Biochemist: What is the target, and what is the site like?

Structural biologist: It is a JAB domain-containing protein from Clostridium, possibly just one domain of it. The site consists of largely hydrophobic strands and neighboring loops. The structures, and all that I say about binding, come from prediction rather than experiment.

Biochemist: The target sequence is: MTYKYIKPFYVNFDKEILVAITLDSKNYVTSISIVSIGTINTLHTTPVEVFKTAIITNSISILLVHNHPSGDPTPSKTDIEETLRFVESGELLGIKLLDHIILGDNTFFSFKKNNII

The starting binder, a nanobody numbered sequentially along its chain, is: QVQLVESGGGLVQAGGSLRLSCAASGRDFVTVISGWFRQAPGKERESVAAIYRDDSYTHYADSVKGRFTISRDNSKNTVYLQMNSLKPEDTAVYYCAAFVIRPGRAGELYNYWGQGTQVTVSS

Structure prediction before any mutation:
Amino acid sequence: MTYKYIKPFYVNFDKEILVAITLDSKNYVTSISIVSIGTINTLHTTPVEVFKTAIITNSISILLVHNHPSGDPTPSKTDIEETLRFVESGELLGIKLLDHIILGDNTFFSFKKNNII
Amino acid sequence: QVQLVESGGGLVQAGGSLRLSCAASGRDFVTVISGWFRQAPGKERESVAAIYRDDSYTHYADSVKGRFTISRDNSKNTVYLQMNSLKPEDTAVYYCAAFVIRPGRAGELYNYWGQGTQVTVSS
């Protein structure tokens, strides 16, 4: 339902950029931060880097957004493994990972919509 | 709903300058990424420049680095593209795009496009 409002036009960049969007209890955005900037296939991120802004802003949930410069939003094995690790970290911290969105050309992948999280 | 309206396109001589504006209107949205794209006749749409909301991180296509500058005015929800040292190869329809989130609707992410504005650079 929610995803029918996402117009699947892409923002195509030459680097993988991971953005964290932190939210309060009313789902208002409290911060938007670039967590990491990488090259294709080398985006490395720790739970500290993902969650620190949410902790500082007293947020209760987080959204992750990153792009694949190839234009193919299909998550890699590493993307899946890292995302599951962030879910576990969020549960421990009380800061829920609501979704992880991968942007591609005219398309996107939602971990939540695809039942991975 | 969010609406993006580009302005500032036109005809300019090679070596000249133009400034494009992209005004975002609507309620209850937060822009995550704003960007400019262009499409020349018979070619695929390509990214030109992007700007991220909170870190003010900017990105440019190699073909425009040093000549184009993206900026924004958060008070007006407007993104600008300053285009200097224009070349005939810059001739295209320029599109503004924004990737947004709407508060109160967790997990709803939207990608909006403007209608496009023509930029023509004559030799």

The first variant combines Y52→W in CDR2 with I101→Y in CDR3. Y52 rests on target F13, I17, V19 and I34, and binder I101 on target V29. What happens?

Structural biologist: It comes out behind the starting baseline in the prediction. No reliable pose emerges, so crowding by the larger rings is only a guess.

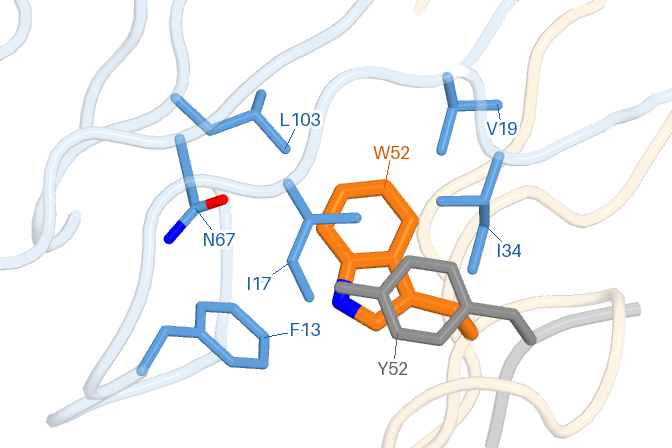
Y52→W near target F13, I17, V19 and I34, with the old side chain gray, the new one orange and target residues blue. Dashes in these pictures mark polar contacts in a single prediction; the discussion ignores those that don't recur across predictions.

Biochemist: What about D54→F in CDR2 with A106→Y in CDR3? D54 hydrogen-bonds to the backbone of target I32, while A106 grazes target L23, N27 and L98.

Structural biologist: This is expected to be a weaker binder. Its placement is uncertain, though phenylalanine clearly cannot supply aspartate's side-chain hydrogen bond.

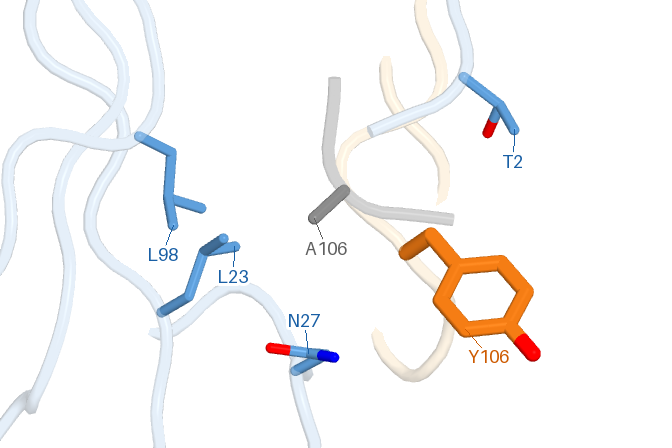
A106→Y near target T2, L23, N27 and L98.

Biochemist: And G104→A with L109→F, both in CDR3? G104 shares a backbone hydrogen bond with target N27, and L109 touches target I101.

Structural biologist: It ranks about level, so the baseline stays. F109 reaches target I21, L63 and V65 as well, but A104 has no lasting contact and some packing elsewhere goes. The gains and losses may cancel.

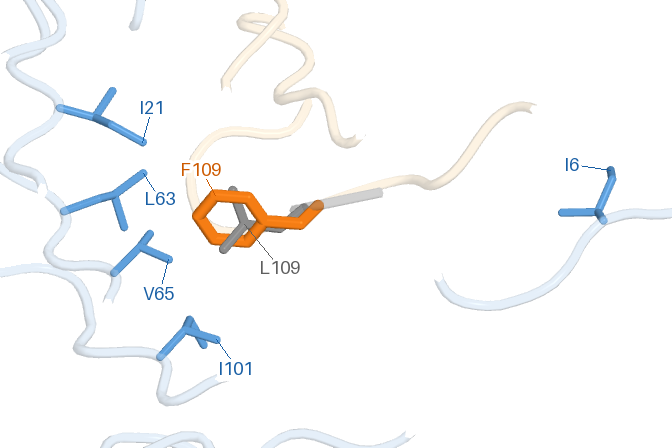
L109→F near target I21, L63, V65 and I101.

Biochemist: How about V32→M in CDR1 with D55→F in CDR2? V32 contacts target I21 and I32, and D55 hydrogen-bonds to the backbone of target I34.

Structural biologist: The pair is computed to be unfavorable. With no dependable pose, I cannot separate the effect of added bulk from that of removing a hydrogen-bonding group.

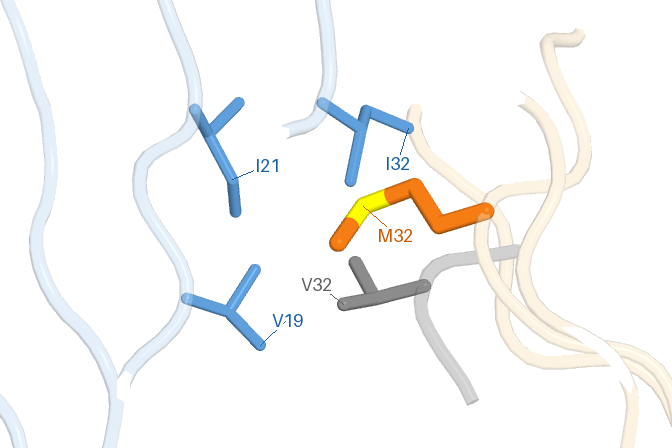
V32→M near target V19, I21 and I32.

Biochemist: Take A106→P and N111→D in CDR3. A106 only skims the target, while N111 lies against target K7 and F9, hydrogen-bonding to F9's backbone.

Structural biologist: That ranks worse, and the complex is too uncertain to show why. Aspartate does lack asparagine's side-chain hydrogen-bond donor, which could matter.

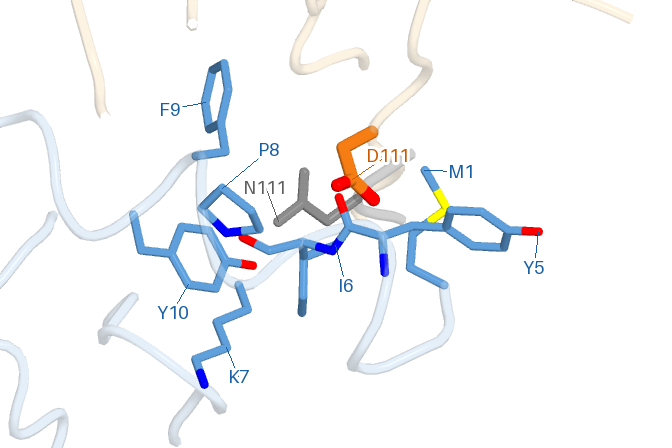
N111→D near target K7, P8 and F9.

Biochemist: What if N111→M comes with G107→H, at a CDR3 position brushing target Y3 and L63?

Structural biologist: The prediction puts it behind. Both side chains grow, but there are no trustworthy contacts to explain the result.

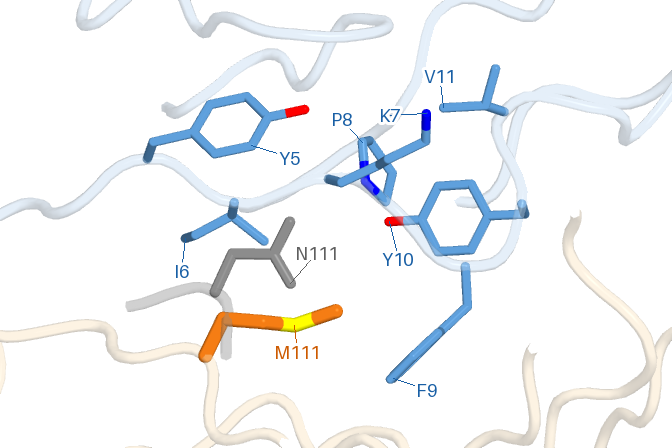
N111→M near target K7, P8 and F9.

Biochemist: And G107→P with F99→L, also in CDR3? F99 sits against target V65 and L103.

Structural biologist: This comes out far ahead in the prediction, and both replacements enter the baseline. L99 now meets target F9, P107 nestles against target M1, L23 and N27, and binder R105 gains a backbone hydrogen bond to N27. Proline may stiffen the loop in a useful shape, though the smaller residue at 99 could matter as much.

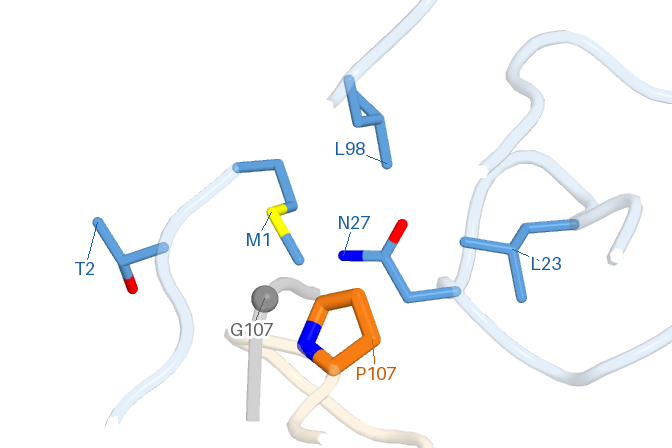
G107→P near target M1, L23 and N27, with the old binder overlaid on the new pose.

Biochemist: From there, what do P107→D and V30→F do? P107 has the contacts you just described, and V30, in CDR1, touches target V29 and I32.

Structural biologist: The variant is expected to be a much weaker binder, and it finds no convincing pose. Aspartate would free the backbone and put charge beside nonpolar groups, while phenylalanine may be too large.

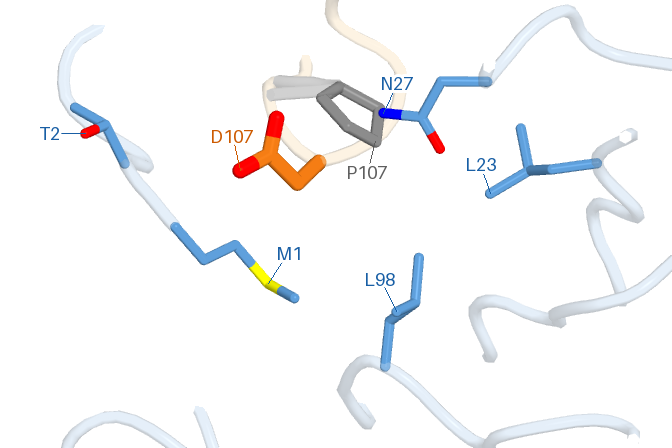
P107→D near target M1, L23 and N27.

Biochemist: Consider Y52→F with N111→L. Here Y52 covers target I17, V19 and I34, and N111 hydrogen-bonds to the backbone of target K7 and P8.

Structural biologist: It ranks worse. F52 keeps that packing and adds target F13. L111 touches target P8 and F9 without the hydrogen bonds, and binder L99 loses F9. Those losses may outweigh the gain.

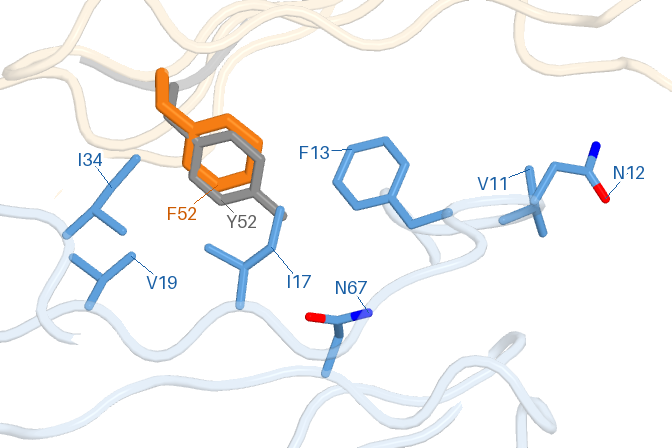
Y52→F near target F13, I17, V19 and I34.

Biochemist: What of I33→L in CDR1 and Y57→L in CDR2? I33 touches target F9, and Y57 spans target I17, I34 and I37.

Structural biologist: They are computed to be unfavorable together. L57 keeps the same partners and L33 adds target F13, while binder L109 loses target I6. The contacts offer little explanation, although leucine may cover the patch less well than a ring.

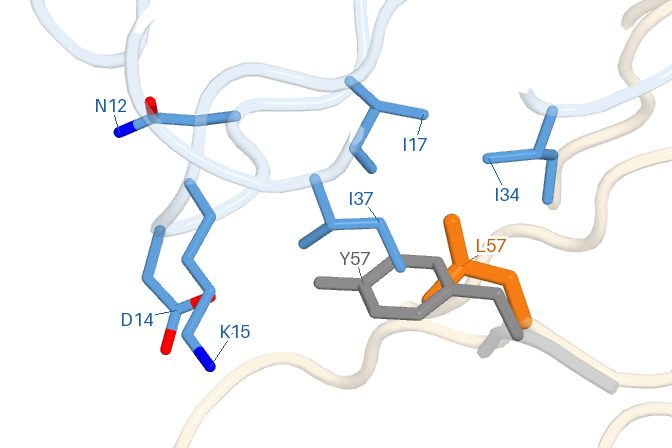
Y57→L near target I17, I34 and I37.

Biochemist: Then there is I101→V with Y110→S, in CDR3. Binder I101 contacts target I21 and V29, and Y110 leans on target Y5.

Structural biologist: This variant ranks better and becomes the baseline. V101 keeps the same partners, S110 meets target K4, and binder P107 gains a backbone hydrogen bond with target T2. Smaller side chains may let CDR3 settle closer to the target's N-terminal segment.

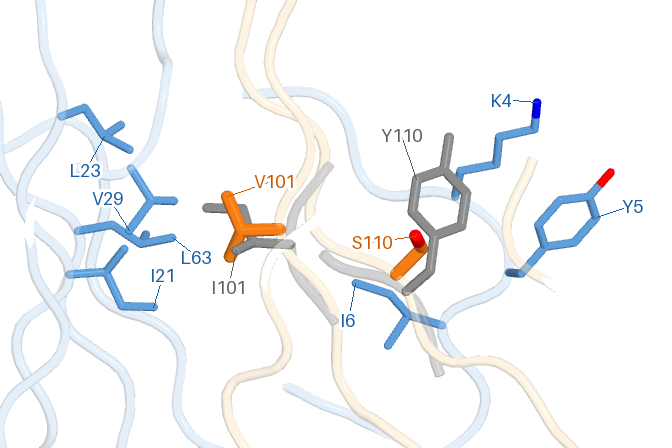
I101→V and Y110→S near target K4, Y5, I21 and V29.

Biochemist: And H59→L in CDR2 with N111→A? H59 touches target N12 and F13, hydrogen-bonding to N12's backbone. N111 now bonds to the backbone of target I6 and K7.

Structural biologist: It is expected to be a stronger binder, so both carry forward. L59 lies against target F13, K15 and I17, a plausible home for a nonpolar side chain. A111 keeps packing against target I6 and F9 and forms a backbone hydrogen bond with target K4. Its small size may permit that close fit, making up for the lost side-chain bonds.

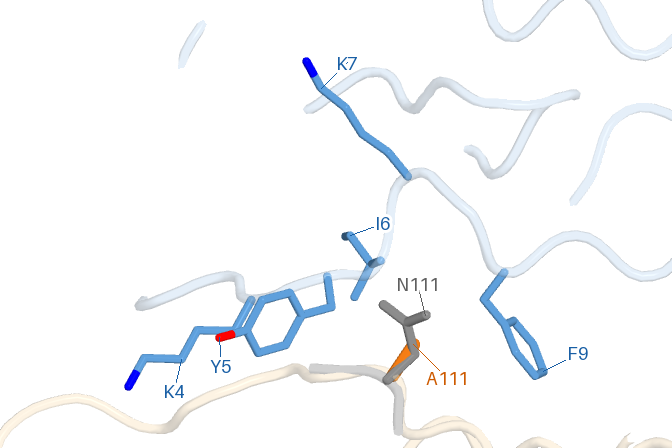
N111→A near target K4, I6 and F9.

Biochemist: What about V32→L with L109→F? V32 still contacts target I21 and I32. L109 now sits among target Y3, I6, L63 and I101, its backbone hydrogen-bonded to target T2 and K4.

Structural biologist: That falls far behind in the prediction. L32 keeps its partners, but F109 reaches toward target I21 and V65 and loses the backbone bonds. The earlier variant with phenylalanine here came out level, but its baseline had no such bonds to lose, so the cost may depend on the loop's arrangement.

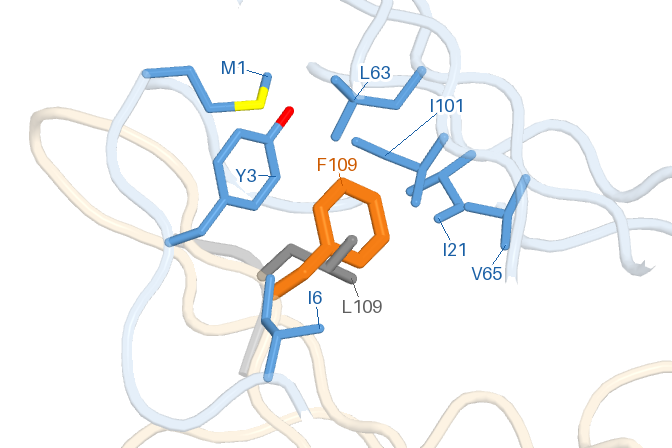
L109→F near target I6, I21, L63, V65 and I101.

Biochemist: Suppose we pair Y52→L with L59→Y. Y52 contacts target I17, V19 and I34, and L59 contacts target F13, K15 and I17.

Structural biologist: It ranks worse. Y59 hydrogen-bonds to the backbone of target N12, but binder S47 loses its own bond there, and neither new residue reaches target I17. Poorer coverage of that isoleucine may contribute.

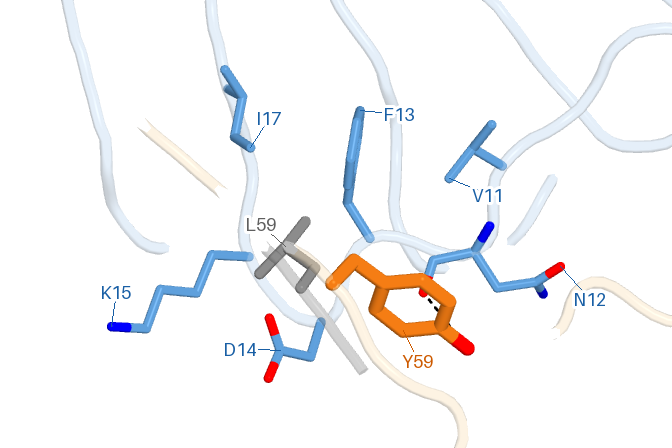
L59→Y near target N12, F13, K15 and I17.

Biochemist: How does L109→Y fare with A50→I in CDR2? L109 has its backbone bonds to target T2 and K4, and A50 touches target V11.

Structural biologist: The combination is computed to be strongly unfavorable. I50 shifts to target F13. Y109 hydrogen-bonds to the backbone of target L64 but gives up T2 and K4. Again a ring seems to pull the loop off the N-terminal segment, though I50 may share the blame.

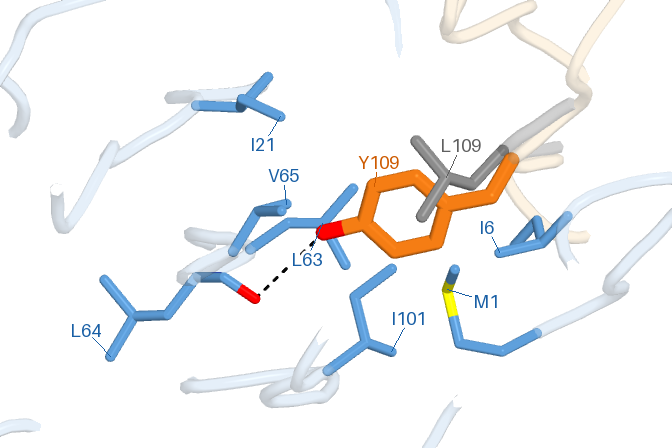
L109→Y near target I21, L63, L64, V65 and I101.

Biochemist: And G104→T with A111→F? G104 makes a backbone hydrogen bond to target N27, while A111 contacts target K4, I6 and F9.

Structural biologist: Expect a weaker binder. T104 loses its bond and hardly reaches the target. F111 keeps the K4 bond and adds target Y5, P8 and L103, but loses I6, and binder R45 ends up near target K7. The missing bond and the neighboring positive charges could both cost something.

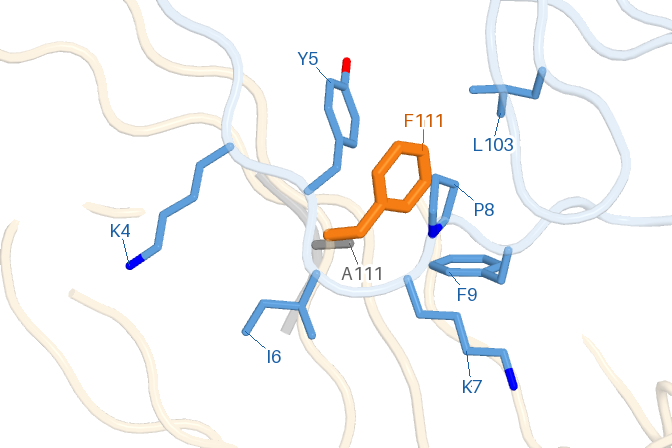
A111→F near target K4, Y5, P8, F9 and L103.

Biochemist: What about R53→G with L59→I, both in CDR2? R53 lies on target I32, and L59 on target F13, K15 and I17.

Structural biologist: The prediction is essentially unchanged, and the baseline stays. G53 scarcely touches target I32 and I59 loses target I17, but binder D54 gains hydrogen bonds to I32, which may compensate.

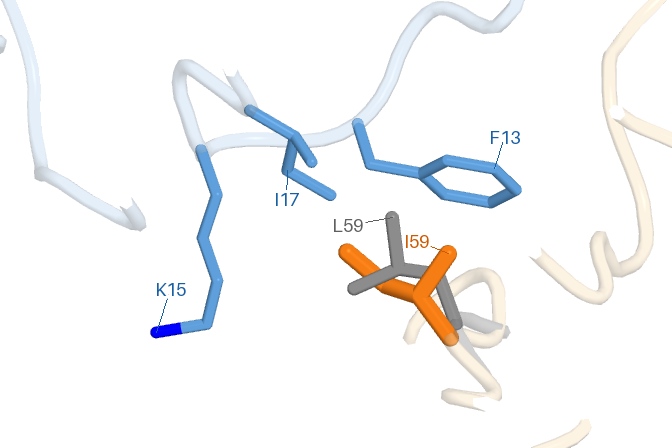
L59→I near target F13, K15 and I17.

Biochemist: Which design is best overall?

Structural biologist: The one carrying H59→L, F99→L, I101→V, G107→P, Y110→S and N111→A. It comes out far ahead of the start in the prediction, with a confidently modelled interface.

Its sequence is: QVQLVESGGGLVQAGGSLRLSCAASGRDFVTVISGWFRQAPGKERESVAAIYRDDSYTLYADSVKGRFTISRDNSKNTVYLQMNSLKPEDTAVYYCAALVVRPGRAPELSAYWGQGTQVTVSS

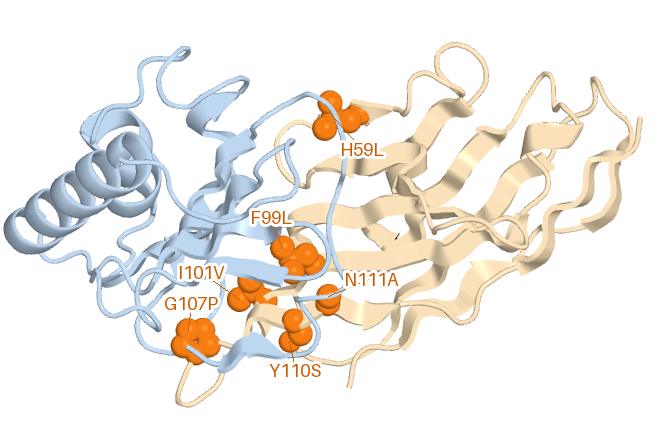
The whole final complex, with the target pale blue, the binder pale orange and side chains that differ from the start as orange spheres.

Biochemist: So what does this target want from a binder?

Structural biologist: The predictions favor a CDR3 whose backbone pairs with the target's N-terminal segment, with P107, L109 and A111 hydrogen-bonding to target T2 and K4, and E108 forming a salt bridge to K4. They favor moderate aliphatic side chains at binder 99, 101 and 109, small ones at 110 and 111, and glycine at 104 beside target N27.

In CDR2, they favor tyrosines at 52 and 57 over the hydrophobic patch around target I17 and I34, leucine or perhaps isoleucine at 59 against target F13, and aspartate at 54 to bond with exposed backbone. Binder V32 covers target I21 and I32, while framework F37 and W113 meet target Y10 and F9.

They argue against rings at 109 once the backbone pairing exists, charge at 107, and extra bulk at 32 or 111. Because replacements always come in pairs, each of these single-position preferences remains an inference.